Student: The target is 8-oxo-dGTP diphosphatase from a Planctomycetota bacterium: MSVIAVAVVVRHGCVLVGRRAENAPEAAGLDEFPGGKVEAGEAPASAAARECLEESGIAVRIDGLLHRASSVATHGPLEILFFAASALDDREEPLVPFAWIPITELAGRCFPPANARVVELLAQGRS

The starting binder is a nanobody: EVQLVESGGGVVQPGGSLRLSCVASRISISSNFMAWYRQTPGNQRDWLATIGPDGRTSYADSVKGRFTVSRDNAKNTVYLQMNSLRPEDTALYYCRDGSTGYWGQGTLVTVSS

This is the structural model for those sequences.
């Protein structure tokens, strides 16, 4: 069982979103929130913050668990933990390929299926 | 005021080595993630390496095997050992406290014959 921790970072009506590489092994060209594998001995909330920093350059405070999803990956079952997060410096711009995307524009973007509930929650103003 | 101060930058020939230091003041970094980034003119800052409070490290593919991040909590300091330097490693190098978001001022590394 692998655990993935994901940061759902909201700032001024925008959410931090990146585009997966076109040559990615899964979900190529789809949008994603920053995140990655929780390492042995690492708290999942800490992993979400760490991965967000490494991938997008945005330092965050984790505000709490927002959603949990299950999936099956190439190497077995996968649990994905989505954390609500706030940027520590709301003037900071993310690293490519991440950008601040207006939540009102999420309907026109394609996310992996495991993200669907989070995208619905953001669109409804629930986080 | 919290400060992160990088040092150790300079001019070095290709194939050479440098060791960068990042000293924190007015905060303890012993429980924090610390990271190194670099920036070339006209480009965004690129993540290079992270070291956790438990000593766990991670590296960007571009520097893996050549750069080593380490920490000395007693000195409140993080290091970046850079070996086998290449001209494309020429950049301004920044230390960052990933748990608080603070940046250092940067130290310049120039790799040139």
């Amino acid at each position: 069982m692998s655990v993935i921790a994901v940061a759902v970072v909201v700032r001024h009506g925008c959410v931090l979103v990146g585009r997966r590489a076109e040559n990615a092994p899964e979900a190529a060209g789809l949008d994603e929130f920053p995140g990655g594998k929780v390492e042995a001995g690492e708290a999942p909330a800490s992993a979400a913050a760490r991965e967000c920093l490494e991938e997008s350059g945005i330092a965050v405070r984790i505000d709490g668990l927002l959603h949990r999803a299950s999936s099956v990956a190439t190497h077995g079952p996968l649990e994905i933990l989505f954390f609500a997060a706030s940027a520590l410096d709301d003037r900071e711009e993310p690293l490519v390929p991440f950008a601040w995307i207006p939540i009102t524009e999420l309907a026109g973007r394609c996310f992996p299926p495991a993200n669907a509930r989070v995208v619905e929650l953001l669109a409804q103003g629930r986080s | 005021e919290v400060q992160l101060v990088e040092s150790g930058g300079g001019v070095v020939q290709p194939g050479g080595s440098l060791r960068l230091s990042c000293v924190a003041s007015r905060i303890s970094i012993s429980s924090n993630f610390m990271a190194w980034y670099r920036q070339t003119p006209g480009n965004q800052r690129d993540w290079l390496a992270t070291i956790g409070p438990d000593g766990r490290t991670s590296y960007a593919d571009s520097v893996k095997g050549r750069f080593t991040v380490s920490r000395d909590n007693a000195k409140n300091t993080v290091y970046l050992q850079m070996n086998s330097l290449r001209p494309e490693d020429t950049a301004l190098y920044y230390c960052r406290d990933g748990s608080t978001g603070y940046w250092g001022q940067g130290t310049l590394v120039t790799v040139s014959s």

Numbering sequentially along each chain, where do they meet?

Tutor: At a helical stretch of the target carrying Ser46, Arg50, Glu51, Leu53 and Glu54, and at the surrounding loops. The binder's CDR1 lies against that stretch, CDR2 reaches Glu39 and Glu54, and CDR3 reaches Leu53, Gly57 and Glu92, with framework residues contributing too. Every structure here is computed, and each verdict reflects a predicted interface score, not a measured affinity.

Student: What does R56L do, in CDR2?

Tutor: It comes out behind the starting design in the prediction. Binder Arg56 rests against target Glu39 and hydrogen-bonds to the backbone of Ala40. Leucine's side chain cannot make that bond, which may matter here, and the mutant has no reliable pose.

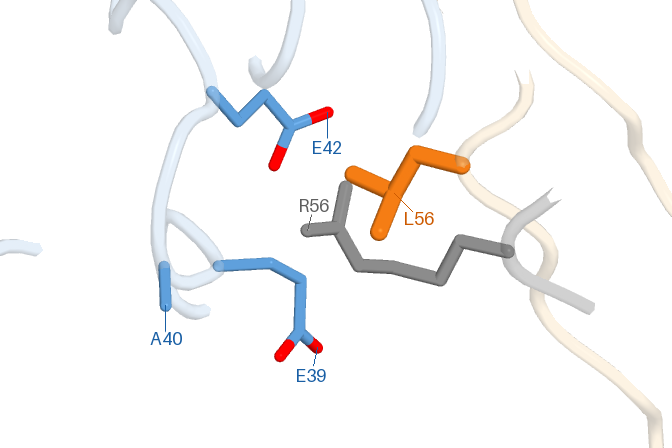
R56L near target Glu39, Ala40 and Glu42, with the old side chain gray, the new one orange and target residues blue. Each close-up shows one of several predicted models, with close polar atoms joined by dashes; the text counts only contacts that most of the models share.

Student: How about R96G/S99A, in CDR3?

Tutor: That is expected to hurt badly. Binder Arg96 lies against target Leu53, hydrogen-bonds to the Gly57 backbone and forms a salt bridge with Glu92, while binder Ser99 only grazes Leu88. No convincing complex emerges. Losing the arginine is the likelier cause, though both residues change.

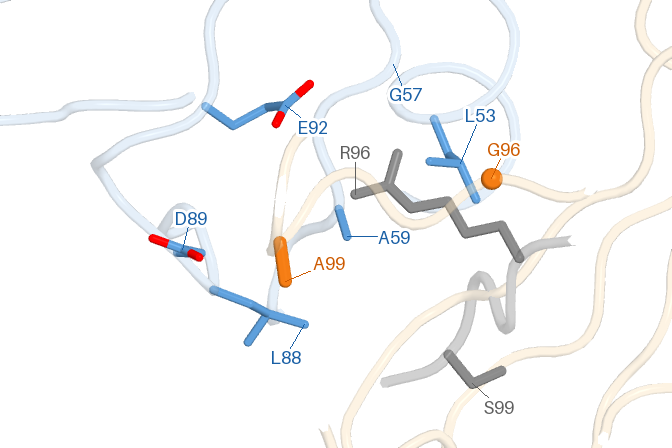
R96G/S99A beside target Leu53, Gly57, Leu88 and Glu92.

Student: And G98R/S99Y?

Tutor: It is far inferior by the score, with an uncertain placement. Binder Gly98 just brushes target Leu53 and Ala59, as Ser99 does Leu88. Two large side chains may crowd this spot, but neither can be blamed individually.

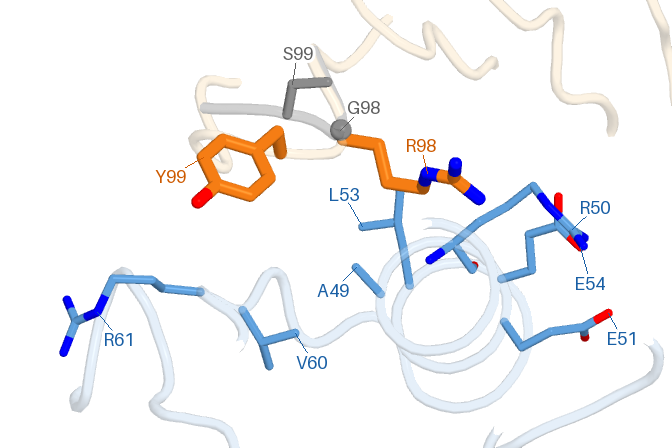
G98R/S99Y overlaid on the earlier design's pose, near target Arg50, Leu53 and Glu54.

Student: What happens with R96S/G101S?

Tutor: The prediction puts it far behind and finds no dependable pose. Serine lacks the length and charge to pair with target Glu92 as Arg96 does. Binder Gly101 hardly meets Ala59 and Leu88, although replacing it could also alter the loop.

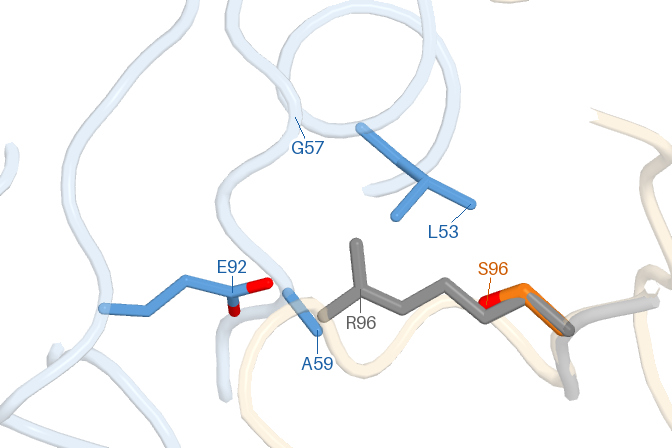
R96S overlaid on the earlier design's pose, with target Leu53, Gly57 and Glu92.

Student: Glutamine is longer. How does R96Q/S99K fare?

Tutor: By the score, it is greatly inferior, and its docking is unresolved. Glutamine can donate hydrogen bonds but cannot form the salt bridge to target Glu92. Lysine at binder position 99 apparently does not compensate, and may add trouble of its own.

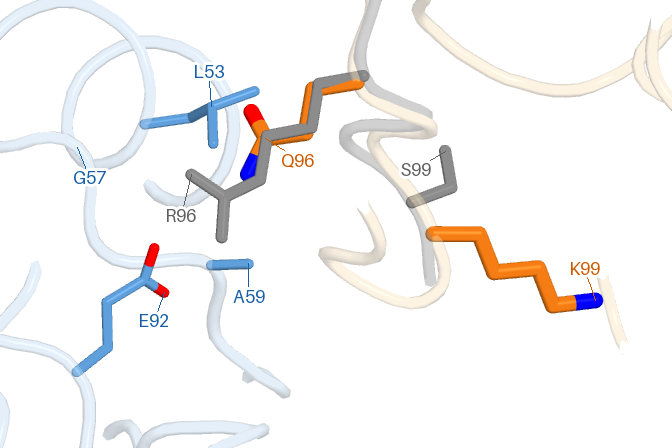
R96Q/S99K overlaid on the earlier design's pose, near target Leu53, Gly57 and Glu92.

Student: What about F33Q/S58T, in CDR1 and CDR2?

Tutor: It comes out ahead in the prediction and becomes the best design so far. Binder Phe33 touches target Ser46 and Arg50, whereas Gln33 keeps only Arg50. Thr58 retains serine's hydrogen bond to Glu54 and adds packing against Arg50. Binder Thr50 now meets Arg50 too, and Arg56 gains contact with Glu42 and a hydrogen bond to the Gly41 backbone. A snugger CDR2 may explain the gain, but the credit belongs to the pair.

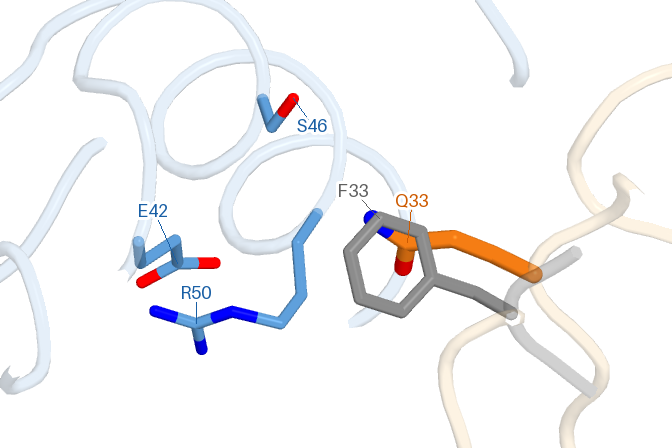
F33Q beside target Glu42, Ser46 and Arg50.

Student: Building on that, what does Q33I/G98L do?

Tutor: It is expected to hurt considerably. Binder Gln33 rests on target Arg50, and Gly98 skims Leu53, Ala59 and Leu88. With a branched hydrophobic residue at each position, no trustworthy pose remains, so the contacts cannot show which is responsible.

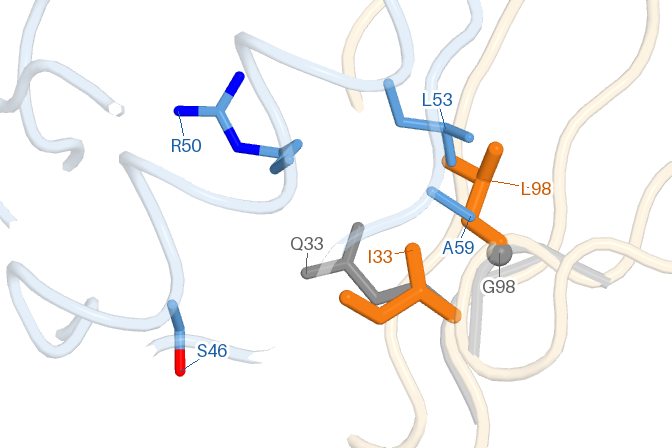
Q33I/G98L overlaid on the earlier design's pose, near target Ser46, Arg50, Leu53 and Ala59.

Student: And T58A/S99K?

Tutor: This mutant falls far behind in the prediction and has no clear binding mode. Alanine lacks the hydroxyl that binder Thr58 offers target Glu54, and has less surface for Arg50. That is a plausible cost, but Lys99 could contribute as well.

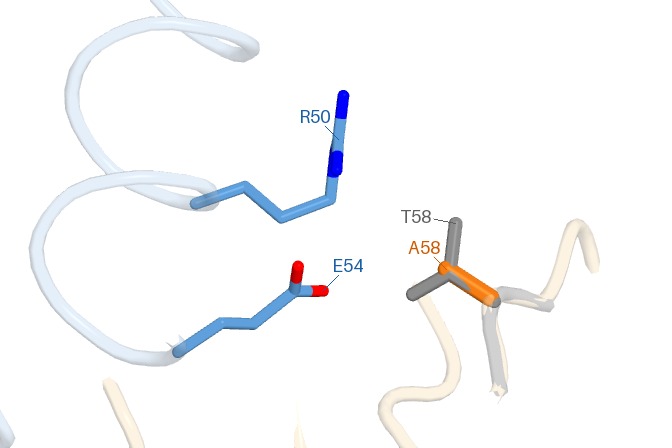
T58A overlaid on the earlier design's pose, with target Arg50 and Glu54.

Student: What about R96H alone?

Tutor: It is far inferior by the score, and the pose becomes unreliable. This isolates binder position 96. Histidine is shorter and mostly neutral, so it probably cannot lie along target Leu53 while reaching both the Gly57 backbone and Glu92. That fits the other replacements of this arginine.

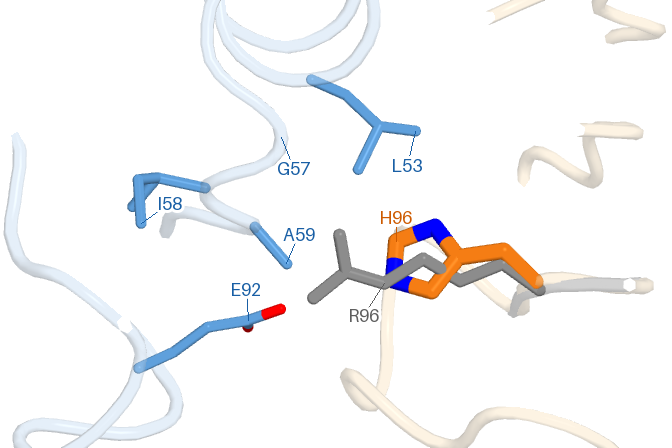
R96H overlaid on the earlier design's pose, with target Leu53, Gly57 and Glu92.

Student: How does R56L fare with Gln33 and Thr58 present?

Tutor: Now it is expected to help, giving a new best design so far. Binder Leu56 keeps arginine's packing against target Glu39 and Glu42 but gives up the backbone hydrogen bonds to Ala40 and Gly41. The contacts alone do not explain the gain. Perhaps F33Q/S58T steadies the interface enough to make those bonds dispensable. The same mutation can have opposite effects in different backgrounds.

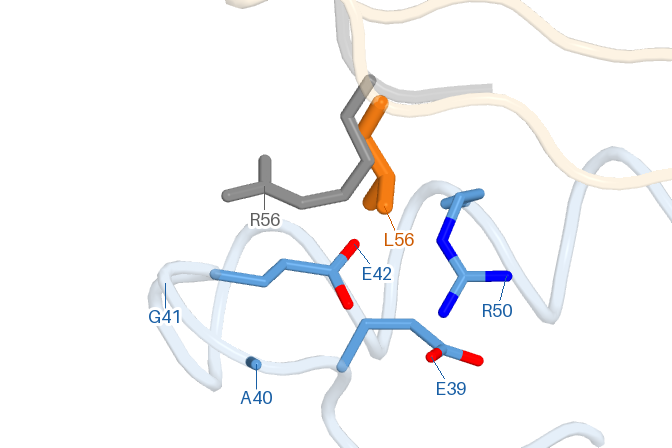
R56L among target Glu39, Ala40, Gly41, Glu42 and Arg50.

Student: What of L56R/T100Y?

Tutor: It comes out far behind in the prediction, without a credible pose. Binder Leu56 sits against target Glu39 and Glu42, while Thr100 scarcely reaches Leu88. Restoring Arg56 alone would recreate an earlier design that docks, so suspicion falls on the bulky Tyr100.

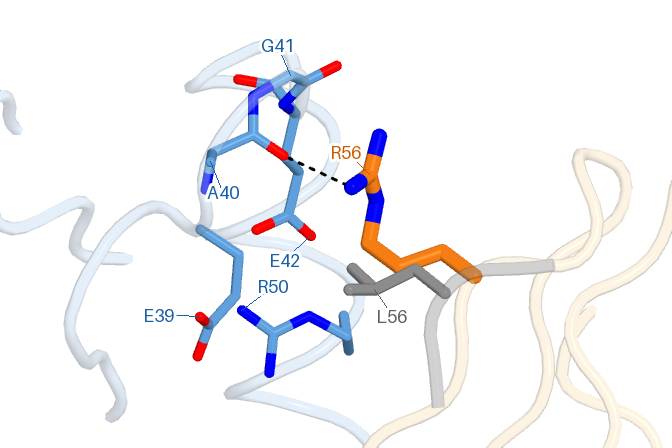
L56R near target Glu39, Gly41, Glu42 and Arg50.

Student: And Q33I by itself?

Tutor: The score marks it as far inferior. Binder Ile33 touches target Arg50 just as Gln33 does, so the contacts offer no explanation. Isoleucine branches right beside the backbone, which might fit poorly here.

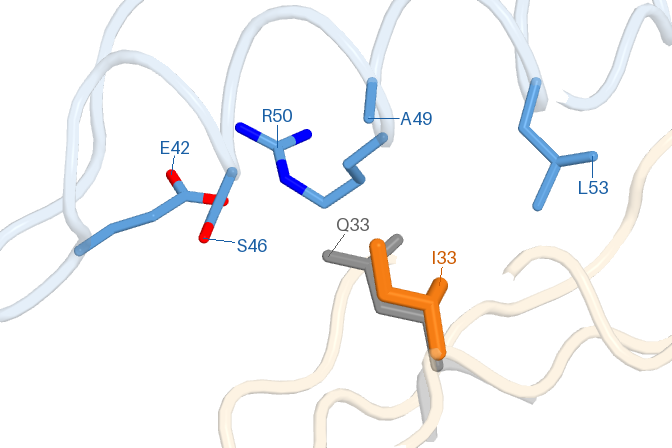
Q33I beside target Ser46, Arg50 and Leu53.

Student: What does T58R do?

Tutor: It comes out about level in the prediction, so Thr58 stays. In place of threonine's hydrogen bond, binder Arg58 forms salt bridges with target Glu39, Glu51 and Glu54, and packs against Arg50 and Glu54. It also brings its positive charge close to Arg50, and that repulsion may offset the attraction.

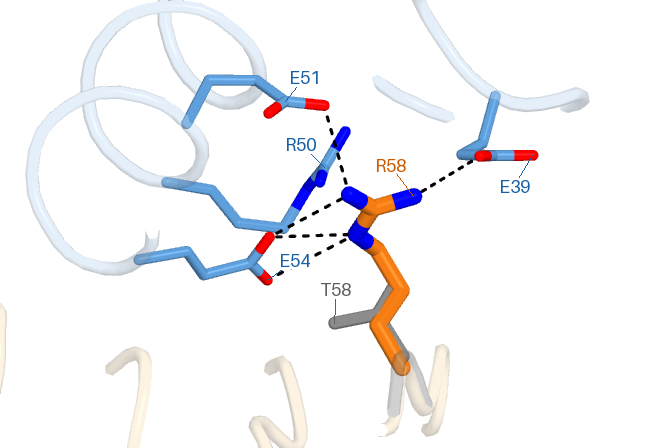
T58R among target Glu39, Arg50, Glu51 and Glu54.

Student: How about Q33F/T100Y?

Tutor: Expect it to hurt a great deal. Binder Gln33's contact with target Arg50 gives way to an uncertain pose. Phe33 is tolerated in the starting design, so Tyr100, near Leu88, is again the stronger suspect, though that is an inference.

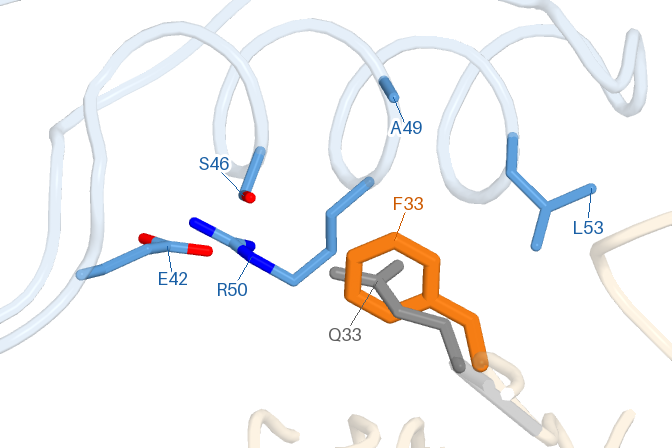
Q33F near target Glu42, Ser46 and Arg50.

Student: And Q33Y/T58R?

Tutor: It is superior by the score and becomes the best design so far. Where Gln33 touches only target Arg50, binder Tyr33 packs against Glu42, Ser46 and Arg50, and hydrogen-bonds to Glu42. Arg58 again pairs with Glu39, Glu51 and Glu54, still close to Arg50. Binder Leu56 trades Glu42 for Arg50, and Thr50 loses its packing on Glu54. Since T58R alone changes little, the gain seems to come from Tyr33, possibly together with Arg58.

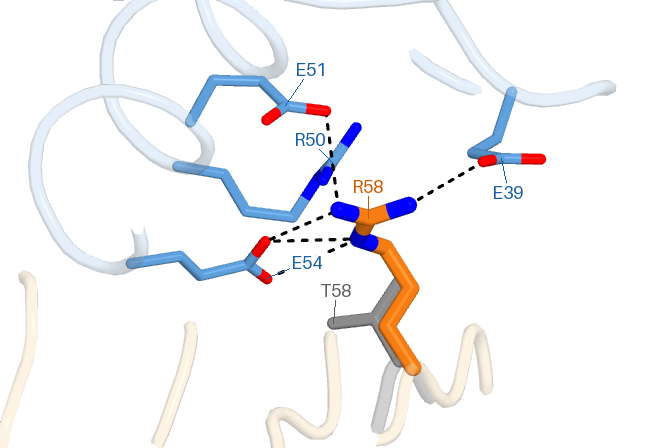
T58R with target Glu39, Arg50, Glu51 and Glu54.

Student: What happens with D54T/T100R?

Tutor: The prediction leaves it far behind. Binder Asp54 only grazes target Gly41, and Thr54 makes no consistent contact. Arg100 brushes Ala59 as well as the Leu88 that threonine skims, and binder Leu56 loses Arg50. These small shifts do not account for so large a drop, and neither mutation can be singled out.

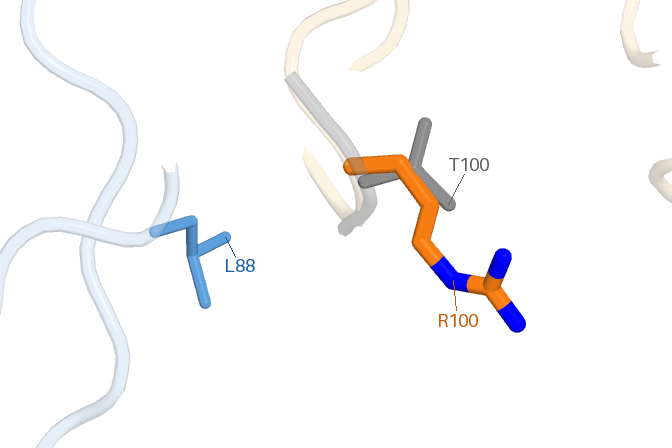
T100R beside target Leu88.

Student: What about Y33L?

Tutor: It is about equal by the score, so Tyr33 stays. Binder Leu33 keeps target Arg50 and adds Leu53, but gives up Ser46 and Glu42, including the hydrogen bond. Binder Leu56 moves from Arg50 back to Glu42, and Arg58 adds packing on Glu39. Tyrosine's hydrogen bond therefore looks replaceable by other packing.

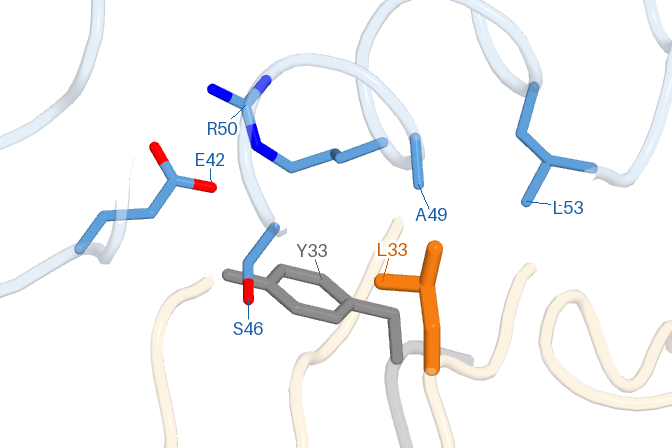
Y33L near target Glu42, Ser46, Arg50 and Leu53.

Student: Which design is best overall?

Tutor: The one carrying F33Y/R56L/S58R, which has a confidently modelled interface and comes out far ahead of the start in the prediction: EVQLVESGGGVVQPGGSLRLSCVASRISISSNYMAWYRQTPGNQRDWLATIGPDGLTRYADSVKGRFTVSRDNAKNTVYLQMNSLRPEDTALYYCRDGSTGYWGQGTLVTVSS

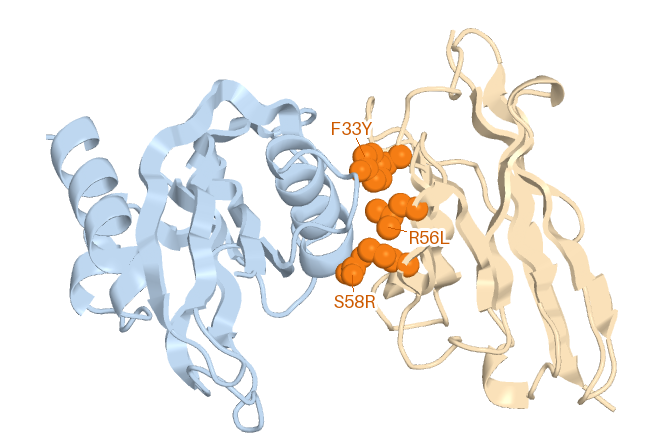
The whole final complex, with the target pale blue, the binder pale orange and the side chains that differ from the start as orange spheres.

Student: So what does this target want from a binder?

Tutor: The predictions favor arginine at binder position 96, spanning target Leu53, Gly57 and Glu92. At 33 they favor tyrosine or leucine against Arg50. At 58 they favor a side chain that engages Glu54, either threonine's hydroxyl or arginine, which also reaches Glu39 and Glu51. Leucine at 56, against Glu39, is favored only once positions 33 and 58 have changed.

The modelled interface also rests on binder residues that no mutant tests. Tyr37 hydrogen-bonds to the target's Leu53 backbone, Gln44 to the Val96 backbone and Trp103 to Glu92, while Trp47 and Thr50 meet Glu54.

The predictions argue against replacing Arg96 or putting isoleucine at 33. They also favor keeping binder positions 98 to 101 small, although every enlargement there comes paired with another mutation.